# Interface mutations in a three-helix minibinder against a Bacteroidia zinc-binding protein

## Starting design and its position on the target

The target was a zinc-binding protein from Bacteroidia, possibly represented here by a single domain. The binder was a 64-residue helical minibinder. All structures were computed models, and every effect on binding reported below comes from a calculated interface score, not from an experiment.

Target sequence: MEAKLSGCDKKSVKVVFACSGTADVGELSDLVARKLQKKMKVQMKCLASVGAGVPEMIDSIRGAKILVIDGCSKDCGKLILCKNEISDFTHLRLTELGYTKGATLADAHNVDAVYEVASALL

Starting binder sequence: GKPSAIELARIIVRFLKRLRKEGKLTKEIAERFMRVLEKMADDYGFSKRTRRRFKRAIRKLMEN

Computed backbone of the complex, before any changes:
């Protein structure tokens, strides 16, 4: 019986990357990614390993449902994945959601609000 | 700062339009954002007209 394979969605592997950018919105992106891993079946993975081109990391995320959260318009997380030829991901930039760099508390309220948006994307 | 609830709802619709242009908006994602908007509407007391407007915008994004 192959019930485990047929009951296991191959697209169920869900990965989140967070790149801080430089500031408070970066802290917010990191805390949201950590909440996604704690509250959902989502793996927060090391963006630095992708940036270094680690073959095992890049192979491990091929075909996964990927969310990349960047704090600001520098889009470091997005650029790192694109530079390593990974283009099939959803990108969430927190300043695009109206969170102002330099004036955004990474508090529970803001984490919860962004978490609702981020979780809906996975 | 942070966006007001109405402002965030408007930004979410714009964000979903971008996802659609990029070929990354699925019916499942759009339905999840319907639920996000309903929760926001309940928490912040959106008018019936405002709720209908945002829901209609998301439904339109799911049409061919």
């Amino acid at each position: 019986m192959e019930a485990k394979l047929s009951g296991c969605d191959k697209k169920s592997v869900k990965v989140v990357f967070a790149c801080s950018g430089t500031a408070d919105v970066g802290e917010l992106s990191d805390l949201v990614a950590r909440k996604l891993q704690k509250k959902m079946k989502v793996q927060m993975k090391c963006l630095a390993s992708v940036g270094a081109g680690v073959p095992e990391m890049i192979d491990s995320i091929r075909g996964a449902k990927i969310l990349v959260i960047d704090g600001c318009s520098k889009d470091c997380g997005k650029l790192i994945l694109c530079k390593n030829e990974i283009s099939d991901f959803t990108h969430l930039r927190l300043t695009e959601l109206g969170y102002t760099k330099g004036a955004t508390l990474a508090d529970a309220h803001n984490v919860d609000a962004v978490y609702e948006v981020a979780s809906a994307l996975l | 700062g942070k966006p007001s609830a109405i402002e965030l709802a408007r930004i979410i619709v714009r964000f979903l339009k971008r996802l659609r242009k990029e070929g990354k908006l699925t019916k499942e994602i759009a339905e999840r954002f319907m639920r996000v908007l309903e929760k926001m509407a309940d928490d912040y007391g959106f008018s019936k007209r405002t709720r209908r407007r945002f829901k209609r915008a998301i439904r339109k994004l799911m049409e061919n």

In the starting model, the binder's N-terminal loop and first two helices faced the target. Binder K2 and P3 lay against target Y99, and K2 also touched H109. On helix 1, I11 met L97, I12 met V117, and F15 sat against L92 and L121. Binder R18 formed a salt bridge with target E96 and hydrogen-bonded to the backbone of H91. In the following loop, K24 contacted F89 and hydrogen-bonded to its backbone. On helix 2, F33 covered a nonpolar patch of V117, A120 and L121, while R32 lay over A120 and hydrogen-bonded to the backbone of L122. Each variant below was compared with the parent, the best design reached by that point.

## K2R, R18A and I29S

The K2R, R18A and I29S variant was predicted to hold the target more loosely than the parent, which was therefore retained. In the parent, K2 touched target Y99 and H109, R18 paired with E96, and I29 made marginal contact with A120 and L121. None of the three replacement side chains was placed reliably in the model. Loss of the positive charge opposite E96 may have contributed, but the mutations were not separated.

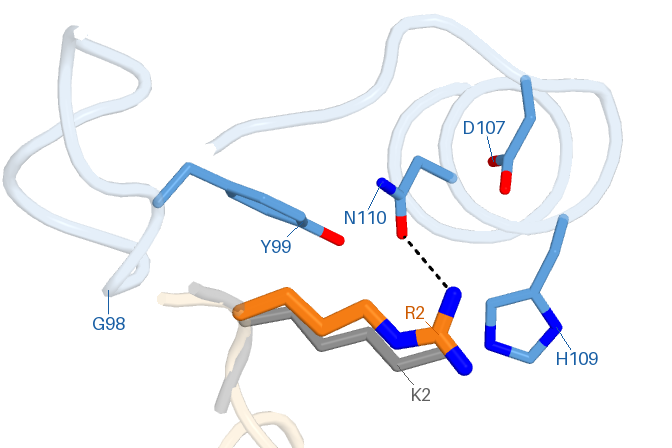
Close-up of K2R, with the old side chain in gray, the new one in orange and target residues G98, Y99, D107, H109 and N110 in blue. Dashes in these pictures mark polar contacts in a single prediction; a bond that most other predictions lack is treated as absent in the text.

## L8R and K24Q

The predicted effect of L8R and K24Q on binding was strongly favorable, and the variant became the new parent. L8 had only grazed target L97, and R8 made no lasting contact of its own. Q24 kept the hydrogen bond to the backbone of F89, added one to the backbone of H91, and touched both F89 and T90. Elsewhere, F15 reached L97 and R18 hydrogen-bonded to H91, although R18 also came near the like-charged K78. A neutral, polar side chain probably suited the loop position, but the share owed to each mutation is unknown.

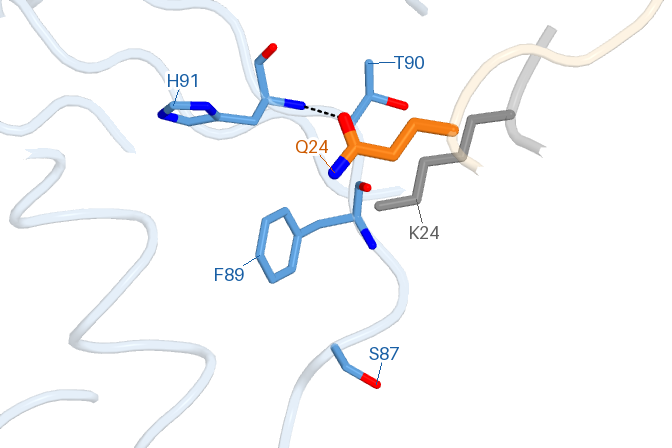
Close-up of K24Q beside target residues S87, F89, T90 and H91.

## I11L

I11L, tested alone, was expected to strengthen the complex, and it was carried forward. The side chain at position 11 rested against target L97 both before and after. Around it, P3 gained contact with G98, and R8 now touched Y99 and hydrogen-bonded to it. In exchange, R18 lost its hydrogen bond to H91 and its proximity to K78, and Q24 lost its bond to the backbone of F89. Leucine and isoleucine are equally nonpolar and similar in size, so the gain may reflect a difference in shape; the contacts do not settle it.

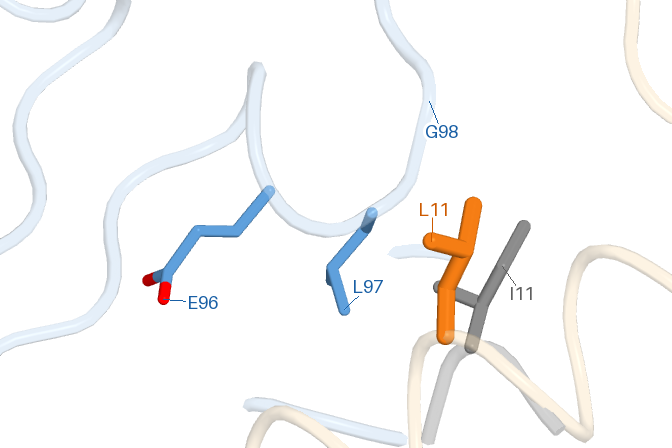
Close-up of I11L beside target residues E96, L97 and G98.

## P3A and F33K

With P3A and F33K, the complex was predicted to be far more loosely bound, and the parent was kept. P3 had touched target G98, and F33 had covered V117, A120 and L121. Neither new side chain had a dependable position in the model. A charged lysine is a plausible poor match for that nonpolar patch, though the contribution of P3A was not isolated.

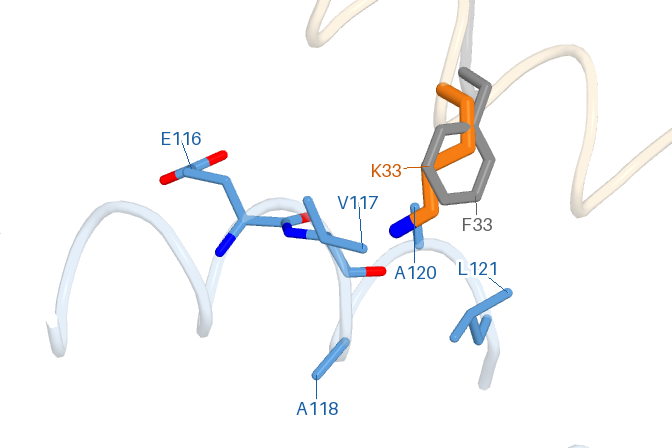
Close-up of F33K, with the variant laid onto the earlier design's pose, beside target residues E116, V117, A118, A120 and L121.

## L11P and F33M

The L11P and F33M variant was predicted to bind the target much more loosely, so the parent stood. The binder adopted a different pose: P11 moved from target L97 to A120, while M33 left V117, A120 and L121 for L97. Proline commonly disrupts helices, which may have mattered at position 11, but the shifted pose and the paired mutations prevent a firm assignment.

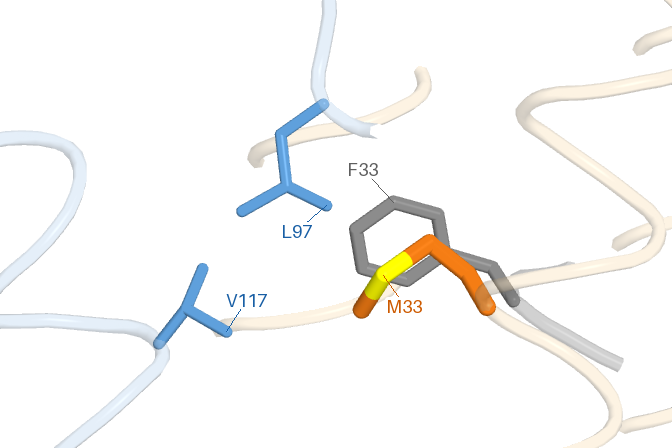
Close-up of F33M, with the old binder laid onto the new pose, beside target residues L97 and V117.

## R32N and F33N

R32N and F33N together left the predicted hold on the target far looser than in the parent, which remained in place. R32 had contacted target A120 and hydrogen-bonded to the backbone of A120 and L122. In the variant's altered pose, N32 instead bonded to the backbone of G98, and N33 to that of L97. Replacing the large nonpolar F33 with polar asparagine probably suited the original patch poorly, but neither mutation was tested alone.

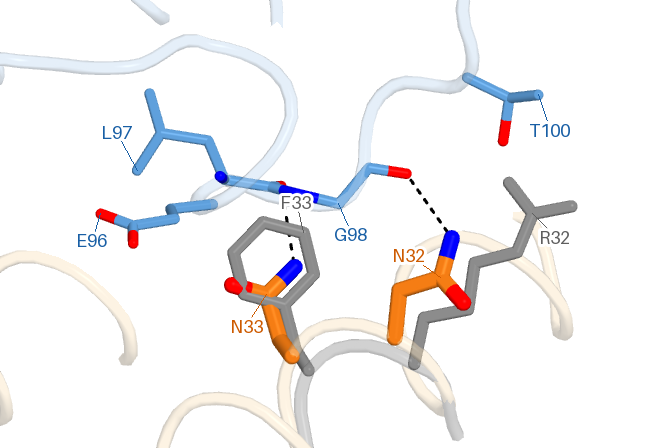
Close-up of R32N and F33N, with the old binder laid onto the new pose, beside target residues E96, L97, G98 and T100.

## K21R

The predicted effect of K21R on binding was essentially null, and the parent was retained. Neither lysine nor arginine at this helix 1 position made lasting contact with the target. The mutation also preserved the positive charge, consistent with the small effect.

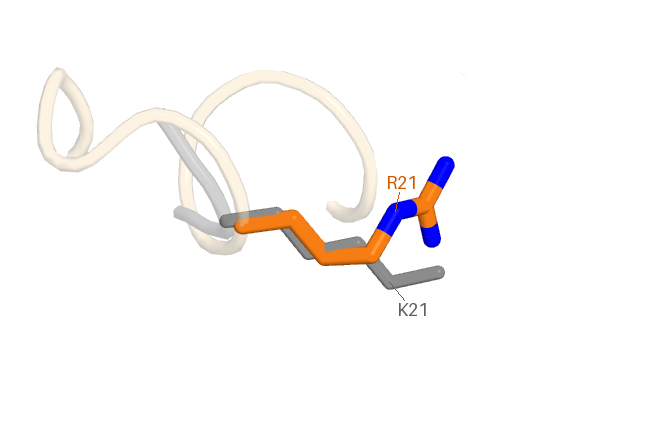
Close-up of K21R, with no target residue close enough to be drawn.

## A5P, L19I and F33I

The combination of A5P, L19I and F33I was expected to strengthen the complex, and it became the new parent. Position 5 made no lasting target contact in either design, and position 19 stayed against target T90. I33 still met V117 and A120 but no longer L121, while V36 gained contact with E116. Isoleucine kept position 33 nonpolar with a smaller side chain, which may have suited the patch; the contacts do not show which mutation brought the gain.

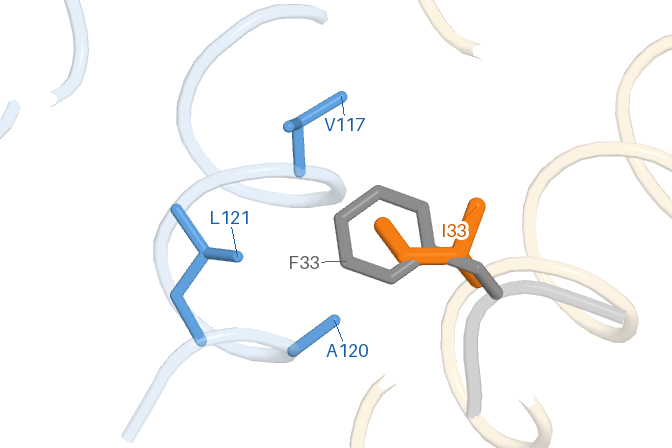
Close-up of F33I beside target residues V117, A120 and L121.

## R8P, I33M and L37I

With R8P, I33M and L37I, the complex was predicted to be more loosely bound, and the parent was kept. R8 had touched target Y99, hydrogen-bonded to it, and bonded to the backbone of L97; P8 made no lasting contact. M33 covered V117 and A120 and regained L121, while position 37 stayed clear of the target. Contacts from P3 to G98 and from F15 to L97 also disappeared, whereas K39 gained a salt bridge with E116. The loss of arginine's polar contacts is a likely contributor, though not an isolated one.

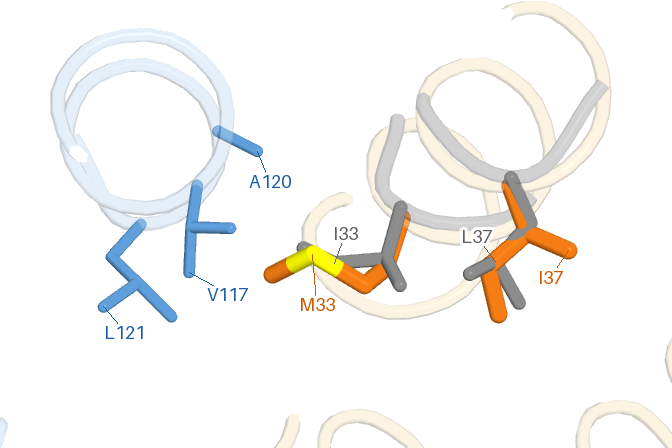
Close-up of I33M and L37I beside target residues V117, A120 and L121.

## F15H, R18Q and R32H

The F15H, R18Q and R32H variant was predicted to bind the target far more loosely and was not carried forward. H15 kept contact with target L92 and L97 but lost L121, and it gained a hydrogen bond to the backbone of H91. Q18 made no lasting contact, ending the salt bridge between R18 and E96. H32 still touched A120 but lost the hydrogen bond to its backbone. Removing the charge at position 18 probably hurt, but the three effects cannot be separated.

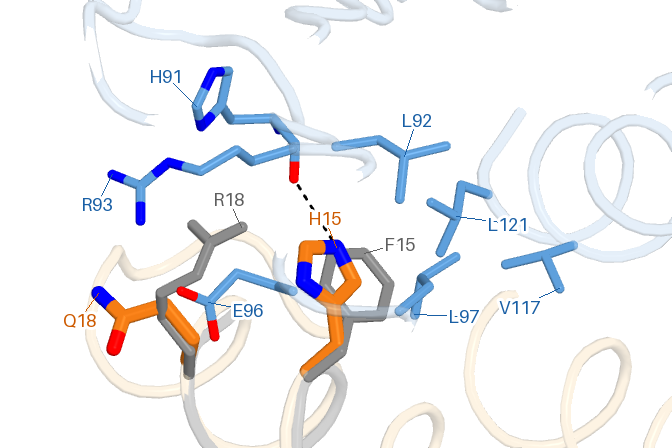
Close-up of F15H and R18Q beside target residues H91, L92, R93, E96, L97, V117 and L121.

## Y44K

Y44K left the predicted hold on the target about as it was, and the parent was retained. Y44 had only brushed target H109, and K44 made no lasting contact. Elsewhere, K39 gained a salt bridge with E116. The slight original contact may explain why losing the aromatic ring mattered little.

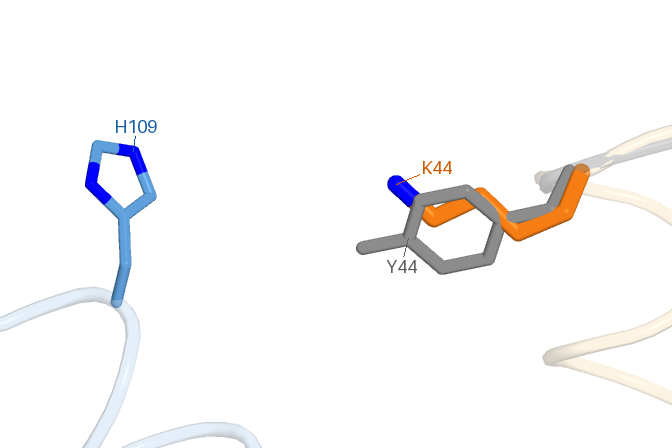
Close-up of Y44K beside target residue H109.

## E22L, R32H and I33T

The predicted effect of E22L, R32H and I33T was strongly unfavorable, so the parent remained. L22 lost the salt bridge between E22 and target K78. H32 contacted E116 and A120 and hydrogen-bonded to the backbone of E116, while T33 made only slight contact with V117. A smaller, more polar residue at position 33 may have weakened the nonpolar contact, alongside the lost charge pair.

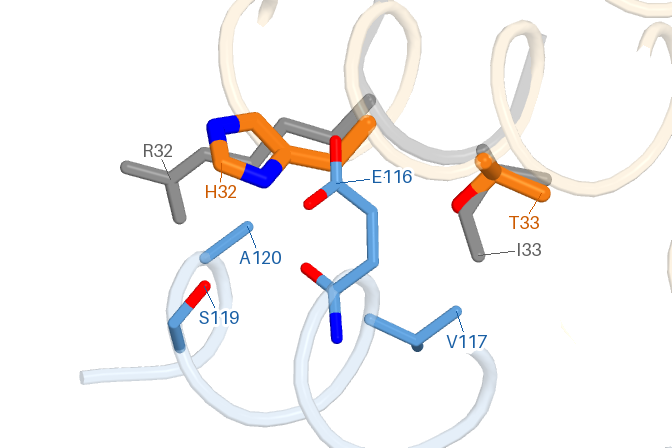
Close-up of R32H and I33T, with the old binder laid onto the new pose, beside target residues E116, V117, S119 and A120.

## K2P, P3V and F15L

K2P, P3V and F15L were expected to leave the complex nearly unchanged, and the parent was kept. Position 2 had no lasting contact before or after, and V3 still touched target G98. L15 retained L92 but lost L97 and L121, while I19 gained L121. Leucine's nonpolar character may have helped limit the cost of replacing phenylalanine.

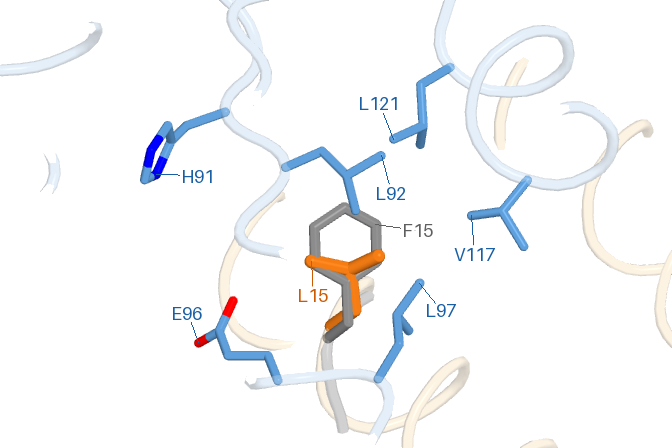
Close-up of F15L beside target residues H91, L92, E96, L97, V117 and L121.

## R32W and I33Y

With R32W and I33Y, the complex was predicted to be far more loosely bound, and the parent stood. W32 still lay against target A120 but lost R32's hydrogen bond to its backbone. Y33 kept V117 but lost A120. Contacts from R8 to Y99, I12 to V117 and I19 to T90 also vanished. The bulk of the two aromatic side chains may have disturbed the surrounding fit.

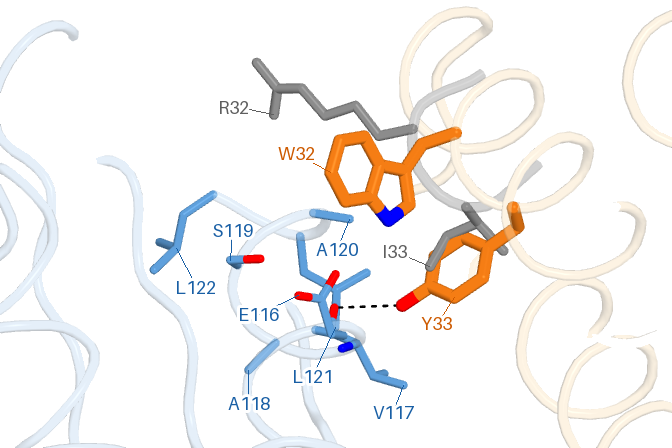
Close-up of R32W and I33Y beside target residues E116, V117, A118, S119, A120, L121 and L122.

## E22W

The E22W variant was predicted to bind the target more loosely and was set aside. As the only mutation, it removed the salt bridge between binder E22 and target K78, and W22 made no lasting contact. I19 and Q24 also lost contact with T90, and Q24 lost its hydrogen bond to D88. Loss of the negative charge opposite K78 is the simplest explanation.

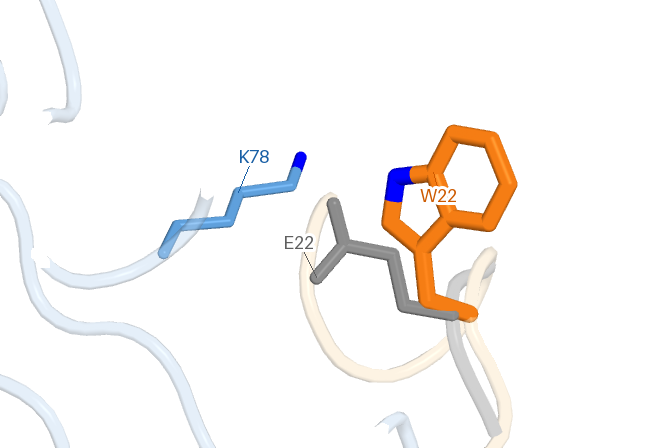
Close-up of E22W beside target residue K78.

## P3V, F15L and I29M

P3V, F15L and I29M left the predicted hold on the target about as it was, and the parent was retained. V3 still met target G98, L15 kept L92 and L97 but lost L121, and M29 stayed on L121. I19 also gained L121. All three positions remained nonpolar, which may explain the small net effect.

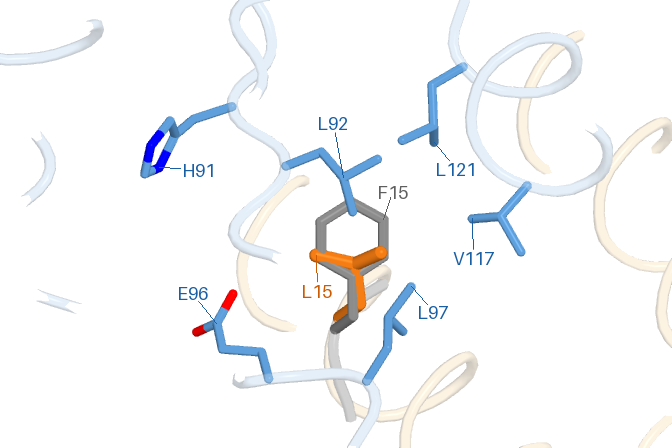
Close-up of F15L beside target residues H91, L92, E96, L97, V117 and L121.

## L11I, Q24R and R32S

The predicted effect of L11I, Q24R and R32S was strongly unfavorable, and the parent was kept. The pose changed: I11 met target E116 and A120 instead of L97, R24 hydrogen-bonded to the backbone of G98, and S32 to that of E96. Q24 had previously bonded to D88 and T90. With the binder displaced and three mutations combined, no single cause can be assigned.

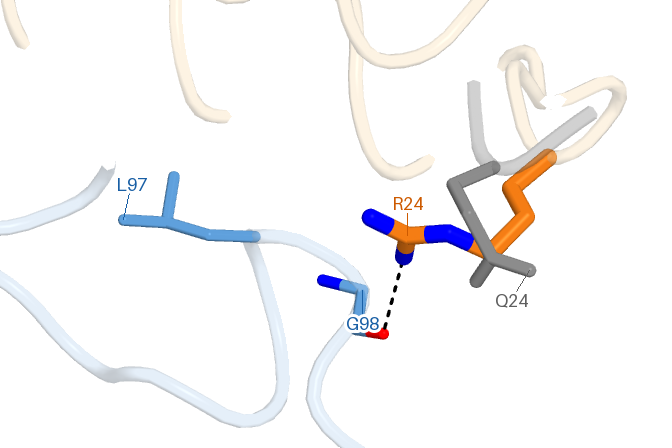
Close-up of Q24R, with the old binder laid onto the new pose, beside target residues L97 and G98.

## Best design

The best design was the A5P, L19I and F33I variant, which also carried L8R, K24Q and I11L. It was predicted to bind far more tightly than the starting design.

Final binder sequence: GKPSPIERARLIVRFLKRIRKEGQLTKEIAERIMRVLEKMADDYGFSKRTRRRFKRAIRKLMEN

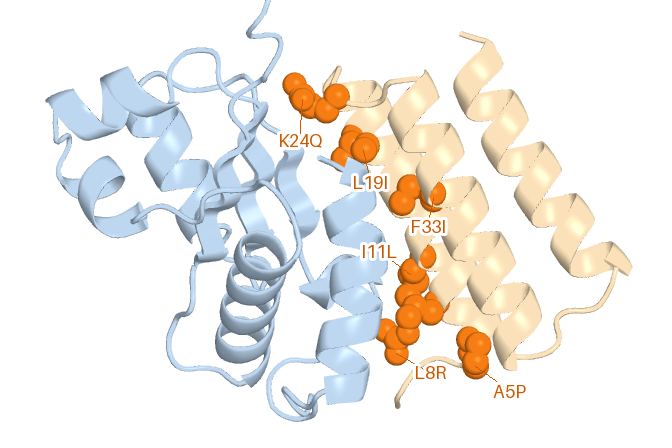
The whole final complex, with the target in pale blue, the binder in pale orange and the side chains that differ from the start as orange spheres.

## What this target favors in a binder

The predictions favored a nonpolar core flanked by matched charges. Position 11 needed a nonpolar side chain against target L97, and leucine outperformed isoleucine in the one direct comparison. Position 33 faced V117 and A120 and favored isoleucine, although that gain came in combination. Lysine, asparagine, threonine, tyrosine and methionine there all appeared in weaker variants, again alongside other mutations. Position 15 favored a nonpolar residue: leucine was tolerated in combination, whereas histidine appeared in a much weaker variant.

Among the charged positions, E22 had the clearest support, since replacing it alone weakened predicted binding; it should be kept opposite K78. R18 opposite E96 is also worth keeping, as both variants lacking it did worse, though never in isolation. The same caution applies to R32, whose replacements all appeared in far weaker combinations. Glutamine at position 24 and arginine at position 8 supplied polar contacts in the best design.

Positions 21 and 44 tolerated the single changes tested and offer room for other design needs. The main things to avoid are polar or charged residues facing the V117 and A120 patch, loss of the charge partners of E96 and K78, and proline at position 11, with the reservation that several of these warnings rest on combined mutations.